Side-chain replacements in an antibody Fv against a response regulatory domain

The target is a response regulatory domain-containing protein from Bacteria candidate phyla.

Target sequence, whose residues carry no prefix: MSTNSGQRSRMTTSAQRIPHLADLRGYTILVLEDDPDTLELLRAILNACGARVLLADTTHHARGYLHTLRPDLVVSDLALPSEDGLAFVRWLRGHRDPDVARIPVVAVTAFYEDYPPTRATDFAAYFRKPIPIDGFCRTVADLLRERV

Starting Fv, with heavy (H:) and light (L:) chains each numbered sequentially: VH: EVQLQQSGPELVQPGASVKISCKTSGYIFNFNFMHWVKQSHGKSLEWIGGIQTYYGETSYKQSFKDKATLTVDKSSSTAYMELNSLTSEDSAVYYCATQPLRYWGQGTLVTVSA VL: DILLTQSPAILSVSPGERVSFSCRASQSVGHELHWFQQRINGSPRLLIEYASRRRSGIPSRFSGSGSGTDFTLTINSVESEDIADYYCQQYETFPQTFGSGTKLEIK

A model of the two together, with the target as the first chain:
Amino acid sequence: MSTNSGQRSRMTTSAQRIPHLADLRGYTILVLEDDPDTLELLRAILNACGARVLLADTTHHARGYLHTLRPDLVVSDLALPSEDGLAFVRWLRGHRDPDVARIPVVAVTAFYEDYPPTRATDFAAYFRKPIPIDGFCRTVADLLRERV
Amino acid sequence: EVQLQQSGPELVQPGASVKISCKTSGYIFNFNFMHWVKQSHGKSLEWIGGIQTYYGETSYKQSFKDKATLTVDKSSSTAYMELNSLTSEDSAVYYCATQPLRYWGQGTLVTVSA
Amino acid sequence: DILLTQSPAILSVSPGERVSFSCRASQSVGHELHWFQQRINGSPRLLIEYASRRRSGIPSRFSGSGSGTDFTLTINSVESEDIADYYCQQYETFPQTFGSGTKLEIK
């Protein structure tokens, strides 16, 4: 399992970043995604870029992390079952701590028609599944550097 | 620094078309949204539409669906708006802006002369 | 479309005075309302996000309040550089819409 092509990235820890990907070392990223395969894919992609990843499969889990931690960026699927797809983002933007309220959110969705570009919800970037890995990592890195 | 540089002013005849460009720098153009806004002289702002800059998917205010066409060129980080069948009611300053209207271009004056 | 009614159309005040701008929505927009400043010959400048959150770099004399249908932008002590038109904008309901604007003048 450790040597075939493509599986090398699944064996890589955050300390052993894949060099041709964008560099996310030193950043913590919260991923909100209910589908376990997509959640693991996003974890693997972001770990391969060197990021620490917090995984949440419900908005309740995601809110829980924000009680004690300050992720640098959130990656959120907008099509969550039995939840308003924008509910977490609205909760985040209404947060009393401005450092939490300003955390950039990258949207991911299989259902573009439900979340058209005309919604003025503050997404820093928007991706349709399947996610273009190099574009995704570079976009996340650029967003994090703009906050400096 | 984020900058949105729009093309220069246009003086055109009724019935003509105009294509306005919005070139971005210091901004993550791909996988984002670009909005276009109209401001007639002495009047408020009116949202025209938006385009997802990687996939090219668009949405328009109903009154602009047959008036405006939004496109992007990803390789040059440039968004475009084409206005067709111009009338005097189309004379205005047109802005591009990032989602959620955080960074704005300098505006492009379009004057439709009788 | 959601109508945003701004009142008054013109505010004329002396430097150092407190001024408030009103924006009323024809139906609830929750907290999804922005305030913009536009100086003469300038582009709109985002001042207040989400009804009350001042954007980084905006002077502390600016504040926003309200939710639902009634919103207020306040300048606690008006300065000469504040001469501008001020617009509210909602983005809760498609299509996003702007208010009619309030012009601030300094006596």
């Amino acid at each position: 399992m450790s040597t075939n092509s493509g599986q090398r990235s699944r064996m890589t820890t955050s300390a052993q970043r894949i060099p041709h990907l964008a560099d996310l070392r030193g950043y913590t990223i919260l991923v909100l995604e209910d589908d376990p395969d997509t959640l693991e894919l996003l974890r693997a992609i972001l770990n391969a870029c060197g990021a620490r990843v917090l995984l949440a499969d419900t908005t309740h889990h995601a809110r829980g992390y924000l009680h004690t931690l300050r992720p640098d960026l959130v990656v959120s699927d907008l099509a969550l079952p039995s939840e308003d797809g924008l509910a977490f983002v609205r909760w985040l933007r209404g947060h009393r701590d401005p450092d939490v309220a300003r955390i950039p959110v990258v949207a991911v969705t299989a259902f573009y028609e439900d979340y058209p570009p005309t919604r003025a919800t503050d997404f820093a970037a928007y991706f349709r599944k399947p996610i273009p890995i190099d574009g995704f990592c570079r976009t996340v890195a650029d967003l994090l550097r703009e906050r400096v | 620094e984020v900058q949105l540089q729009q093309s220069g002013p246009e003086l055109v005849q009724p019935g003509a078309s105009v294509k306005i460009s919005c070139k971005t720098s210091g901004y993550i153009f791909n996988f984002n949204f670009m909005h276009w806004v109209k401001q007639s002289h002495g009047k408020s702002l009116e949202w025209i539409g938006g385009i997802q800059t990687y996939y090219g998917e668009t949405s328009y205010k109903q009154s602009f669906k047959d008036k405006a066409t939004l496109t992007v060129d990803k390789s040059s980080s440039t968004a475009y708006m084409e206005l067709n069948s111009l009338t005097s009611e189309d004379s205005a300053v047109y802005y591009c802006a990032t989602q959620p209207l955080r960074y704005w271009g300098q505006g492009t004056l379009v004057t439709v002369s009788a | 479309d959601i109508l945003l009614t701004q009142s008054p159309a013109i505010l004329s005040v002396s430097p150092g005075e407190r001024v408030s701008f009103s924006c009323r929505a024809s139906q609830s927009v929750g907290h999804e309302l922005h305030w913009f400043q536009q100086r003469i010959n300038g582009s709109p400048r985002l001042l207040i996000e989400y009804a009350s959150r001042r954007r980084s770099g905006i002077p502390s004399r600016f504040s926003g309040s309200g939710s639902g249908t009634d919103f207020t932008l306040t300048i606690n002590s008006v300065e000469s550089e504040d001469i501008a038109d001020y617009y509210c904008q909602q983005y809760e309901t498609f299509p996003q819409t702007f208010g009619s604007g309030t012009k601030l003048e300094i006596k």

Every structure and binding effect here is computed rather than measured.

Is there any binding penalty from L:Y50D? Yes, a penalty is predicted. In the starting design, our first incumbent, L:Tyr50 of CDR-L2 rests against the target's Arg93. Aspartate might seem a natural partner for arginine, but the mutant cannot be placed reliably on the target. Perhaps the ring's reach and broad surface matter more than a matching charge.

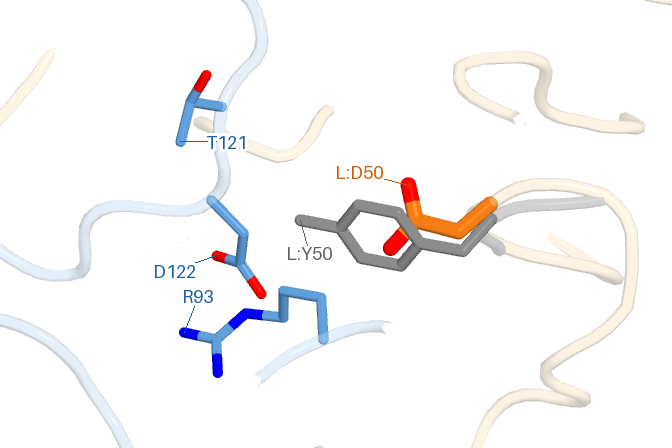
L:Y50D overlaid on the earlier pose near Arg93 and Asp122, with the old side chain gray, the new one orange and target residues blue. Here and below, any dashes link polar atoms that lie close in one sampled model; the text counts only contacts that most of the models share.

Do L:Y50D and L:Y91F together make a better binder, a worse one, or an equivalent? A worse one, by prediction. Besides giving up the ring against Arg93, this mutant strips the hydroxyl from L:Tyr91, which lies on Ala120 from CDR-L3. No dependable pose emerges, and since L:Y50D is unfavourable alone, we cannot tell what that hydroxyl is worth.

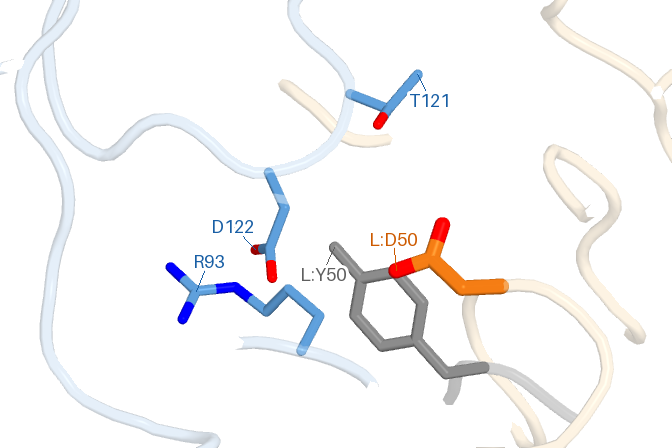
L:Y50D with target Arg93, Thr121 and Asp122.

How would you characterise the effect of L:Y91Q? Unfavourable: modelled binding suffers. Glutamine can still form hydrogen bonds, but it has no aromatic face to lay against Ala120. That may be the cost, although the mutant's own contacts are too uncertain to read.

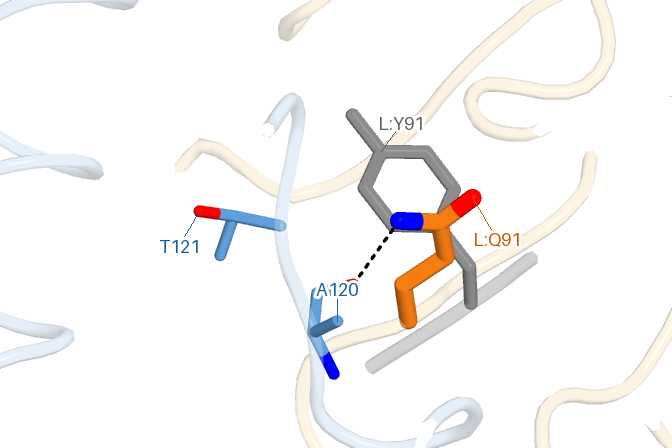
L:Y91Q beside target Ala120 and Thr121.

Would H:R102D with L:Y50F be a step backward? Yes, binding is expected to worsen. H:Arg102 in CDR-H3 forms a salt bridge with Asp122, so reversing its charge could set two acids against each other. L:Tyr50, on Arg93, keeps its ring but loses its hydroxyl. With two replacements and no trustworthy pose, neither can be singled out.

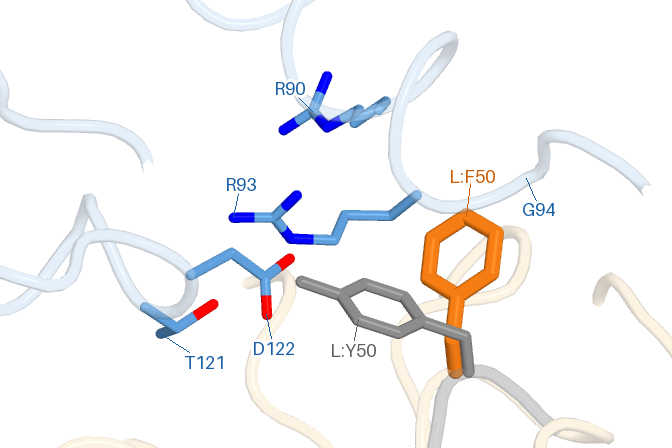
L:Y50F among target Arg90, Arg93, Gly94 and Asp122.

In which direction does H:F31N push binding? Downward, in the prediction. H:Phe31 in CDR-H1 makes a backbone-to-backbone hydrogen bond with Tyr126 and nestles against Phe127, Pro132 and Gly135. The mutant finds no clear binding position, plausibly because a small, polar asparagine covers this nonpolar patch poorly.

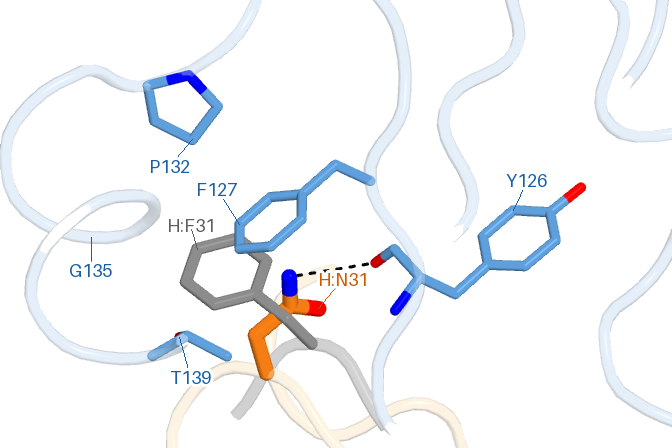
H:F31N with target Tyr126, Phe127, Pro132 and Gly135.

Would L:S56R hurt how this binder sticks to the target? No, the prediction shows no real effect. L:Ser56 in CDR-L2 only grazes the target's Arg102. Arginine reaches further, leaning on that residue and Val148 and hydrogen bonding to the Val148 backbone, but it also brings two positive charges together. The effects may cancel, and the incumbent stays.

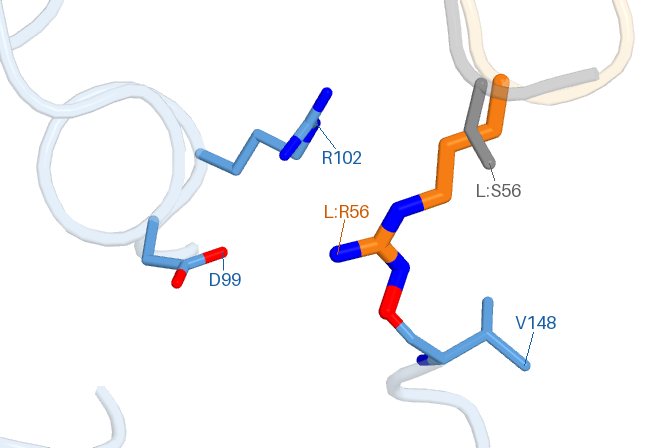
L:S56R near target Arg102 and Val148.

Does H:P100R carry a binding penalty? Yes, the computation gives it one. H:Pro100 in CDR-H3 sits against Asp122. Arginine could in principle pair with that acid, yet no convincing complex appears. Proline's compactness or its restraint on the loop may be what is missed.

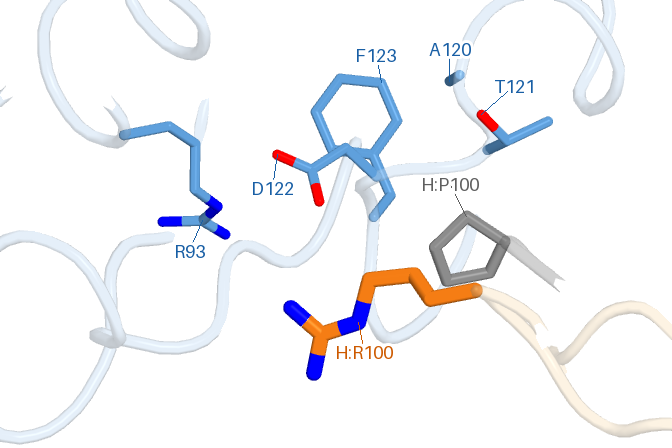
H:P100R near target Thr121, Asp122 and Phe123.

How do you rate H:N32R: better, worse, or equivalent? A far better binder, as modelled. H:Asn32 in CDR-H1 hydrogen bonds to the backbone of Ala124. Arginine keeps that bond, lies along Ala125 and reaches Glu146 for a salt bridge, so length and charge together probably explain the gain.

Elsewhere, H:Gln99 adds hydrogen bonds to the backbones of Ala120 and Phe123, and H:Tyr55 meets Tyr126. The target's Asp122 loses its contact with H:Pro100 and its salt bridge with H:Arg102, but also escapes the like charge of L:Glu49. This mutant becomes the incumbent.

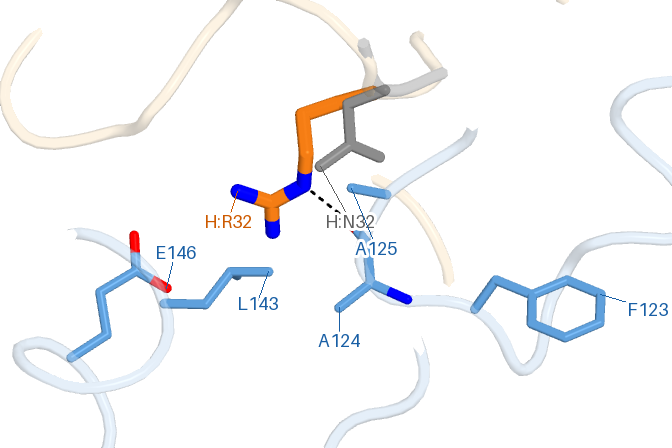
H:N32R with target Ala124, Ala125 and Glu146.

What is the effect of combining H:F31I with L:Y50D? Strongly unfavourable: predicted binding falls far below the incumbent's. Two rings go at once, one from the patch of Phe127, Pro132 and Gly135, the other from Arg93 and Gly94. Isoleucine is at least hydrophobic, but with the pose unresolved and L:Y50D present, we cannot judge it separately.

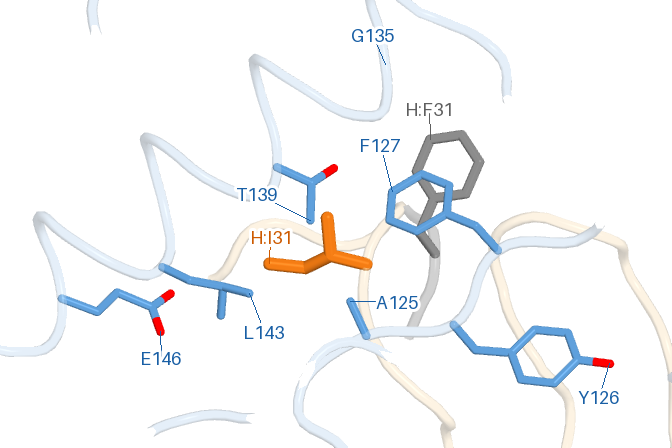
H:F31I overlaid on the earlier pose, near target Tyr126, Phe127 and Gly135.

Would L:R53S be a step backward for this binder? No, it is a predicted step forward. L:Arg53 in CDR-L2 hydrogen bonds to the backbones of Arg93 and His95. Serine instead touches Pro98 and hydrogen bonds to Asp99, and the pose shifts. H:Arg32 now meets Leu143, H:Phe33 meets Ala125 and H:Gln52 meets Pro117, while H:Trp47 leaves Thr118 and H:Glu57 stops packing against Tyr112 and Arg128. A small, neutral residue may let the Fv settle better beside an arginine-rich stretch of the target. The replacement joins H:N32R in the incumbent.

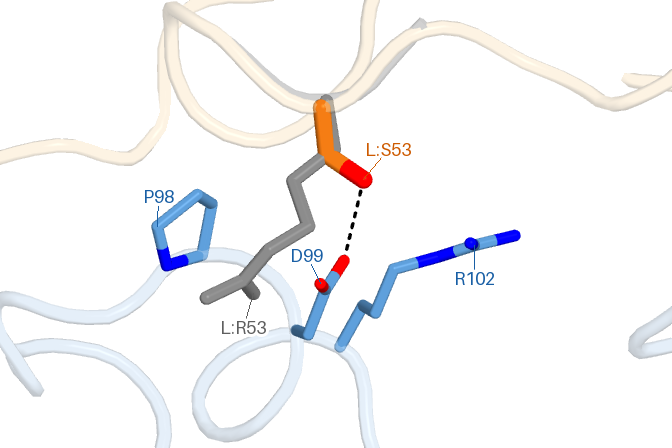
L:R53S, with the old binder overlaid on the new pose, near target Pro98, Asp99 and Arg102.

Which way does H:Y55F move binding? Sharply downward, according to the prediction. H:Tyr55 in CDR-H2 lies across Tyr126, Phe127 and Arg128 and hydrogen bonds to the Arg128 backbone. Phenylalanine still touches Tyr126 and Arg128, but the hydrogen bond and the Phe127 contact vanish, as does the salt bridge from H:Glu57 to Arg128. The hydroxyl appears to anchor this edge of the interface.

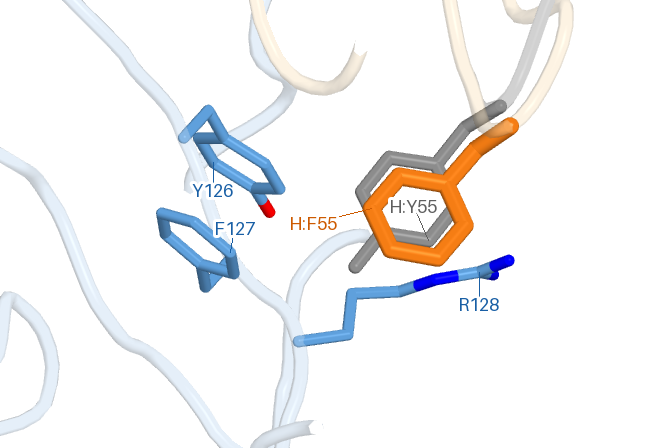
H:Y55F beside target Tyr126, Phe127 and Arg128.

Would H:R32F together with H:Y55F hurt binding? Yes, the pair is predicted to hurt badly. Phenylalanines can supply neither the links from H:Arg32 to Ala124 and Glu146 nor the hydrogen bond from H:Tyr55 to Arg128. The mutant's placement is uncertain, and H:Y55F alone is already very costly, so the share due to H:R32F is unknown.

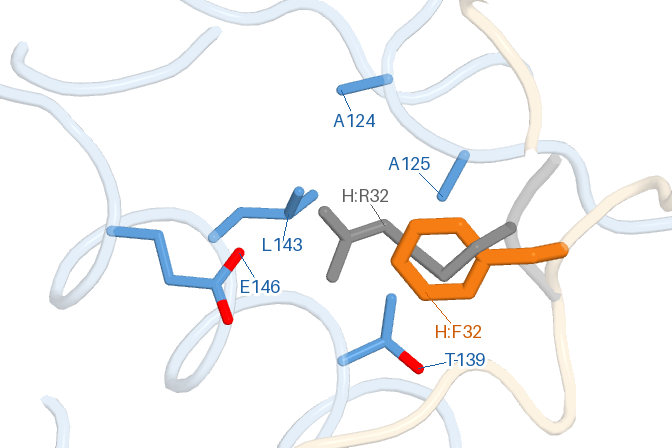
H:R32F with target Ala124, Leu143 and Glu146.

Any binding penalty from H:F33I? None is predicted, and no bonus either. H:Phe33 in CDR-H1 spans Pro117, Ala124, Ala125 and Tyr126, whereas isoleucine touches Pro117 and Thr118. Meanwhile H:Glu57 trades its Arg128 salt bridge for contact with Pro116 and hydrogen bonds to Thr118. The exchange looks roughly even, and the incumbent keeps its phenylalanine.

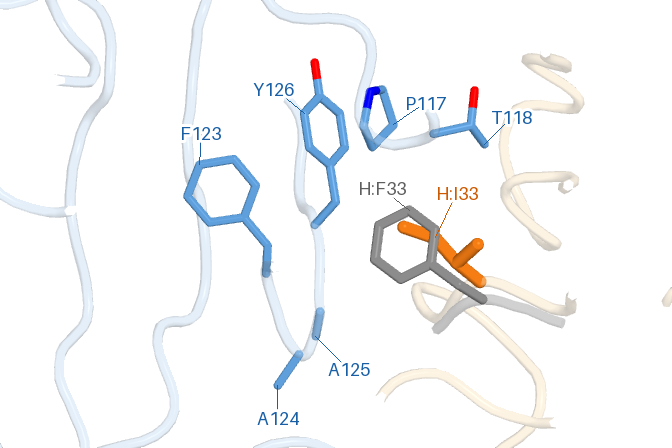
H:F33I among target Pro117, Thr118, Ala124 and Tyr126.

Is the H:R32V mutant better, worse, or equivalent? It is computed to be a worse binder. Valine scarcely reaches Ala124 and Ala125, and gives up arginine's hydrogen bond to Ala124, contact with Leu143 and salt bridge with Glu146. H:Arg102 also lets go of the Glu146 backbone. Gains elsewhere, including a salt bridge from L:Glu92 to Arg90, apparently fall short of compensating.

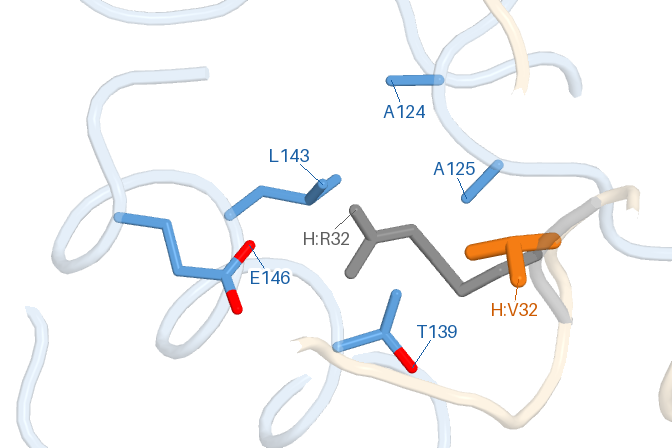
H:R32V with target Ala124, Ala125, Leu143 and Glu146.

How would you describe the effect of H:Y54E with L:E32Q? Strongly favourable: predicted binding improves greatly. L:Glu32 in CDR-L1 rests on Arg93 but holds its negative charge close to Asp122. Glutamine, similar in shape yet neutral, hydrogen bonds to Asp122 instead. In CDR-H2, neither H:Tyr54 nor H:Glu54 makes lasting contact with the target.

Around them, H:Tyr27 takes over packing against Asp142 from H:Ile28, H:Gln99 bonds to the Thr121 backbone, L:His31 meets Arg93, and H:Tyr55 leaves Phe127. Turning repulsion into a hydrogen bond is a tempting explanation, but neither replacement is tested alone, so the credit belongs to the pair. Both enter the incumbent.

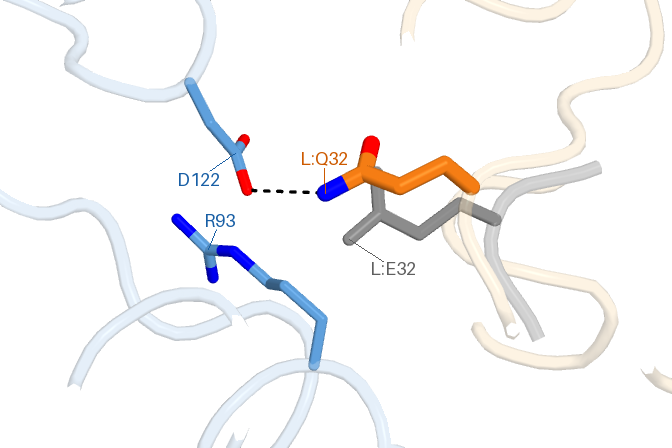
L:E32Q beside target Arg93 and Asp122.

Would H:R32F with L:R54S be a step backward? Yes, modelled binding becomes far worse. H:Phe32 fits against Ala124, Ala125, Thr139 and Leu143, but forfeits the Ala124 hydrogen bond and the Glu146 salt bridge. The bonds from H:Gln99 to Ala120 and H:Arg102 to Glu146 go too. In CDR-L2, L:Arg54 merely brushes the target's Arg102, while serine bonds to it through its own backbone. The replacements are not separated, but the result agrees with H:R32V in suggesting that a nonpolar side chain cannot stand in for H:Arg32.

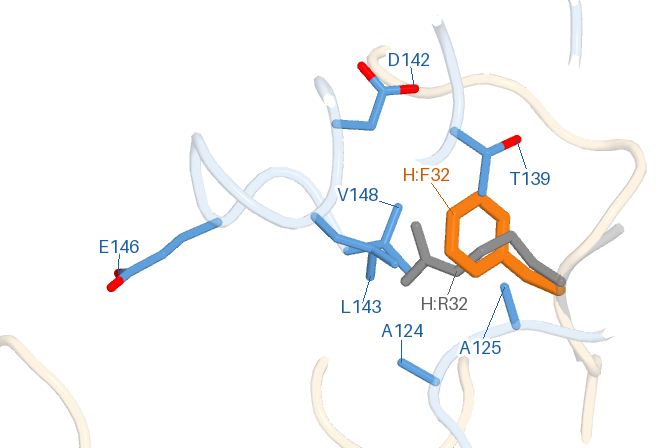
H:R32F among target Ala124, Ala125, Thr139, Leu143 and Glu146.

The best design overall carries H:N32R, H:Y54E, L:E32Q and L:R53S. It is predicted to bind far better than the start, with a confidently modelled interface.

Its sequence: VH: EVQLQQSGPELVQPGASVKISCKTSGYIFNFRFMHWVKQSHGKSLEWIGGIQTEYGETSYKQSFKDKATLTVDKSSSTAYMELNSLTSEDSAVYYCATQPLRYWGQGTLVTVSA VL: DILLTQSPAILSVSPGERVSFSCRASQSVGHQLHWFQQRINGSPRLLIEYASSRRSGIPSRFSGSGSGTDFTLTINSVESEDIADYYCQQYETFPQTFGSGTKLEIK

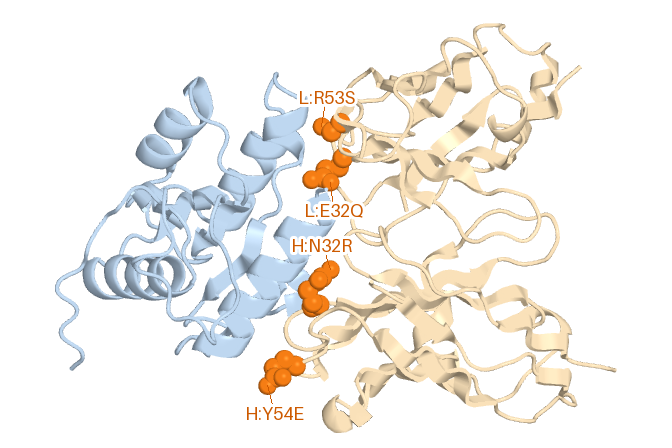
The whole final complex, with the target pale blue, the binder pale orange and side chains that differ from the start as orange spheres.

So what does this target want? The predictions favour a heavy chain that hydrogen bonds to the target's backbone from Ala120 to Arg128, through H:Gln99, H:Arg32, the backbone of H:Phe31 and the hydroxyl of H:Tyr55. They favour a long, positive side chain at H:32 that reaches Glu146, and a ring at H:31 over the Phe127 patch. On the light chain, they favour tyrosines at L:50 and L:91, both of which end up hydrogen bonded to Asp122, and a small polar residue at L:53. Neutral glutamine at L:32 is favoured too, though only tested alongside H:Y54E.

There is some freedom at H:33 and L:56, where isoleucine and arginine respectively change little. The predictions argue against nonpolar residues at H:32, removing the H:Tyr55 hydroxyl, and trading the rings at H:31, L:50 or L:91 for smaller polar groups. They also warn, through L:Y50D and H:P100R, that a nearby opposite charge is not enough to make a charged replacement pay.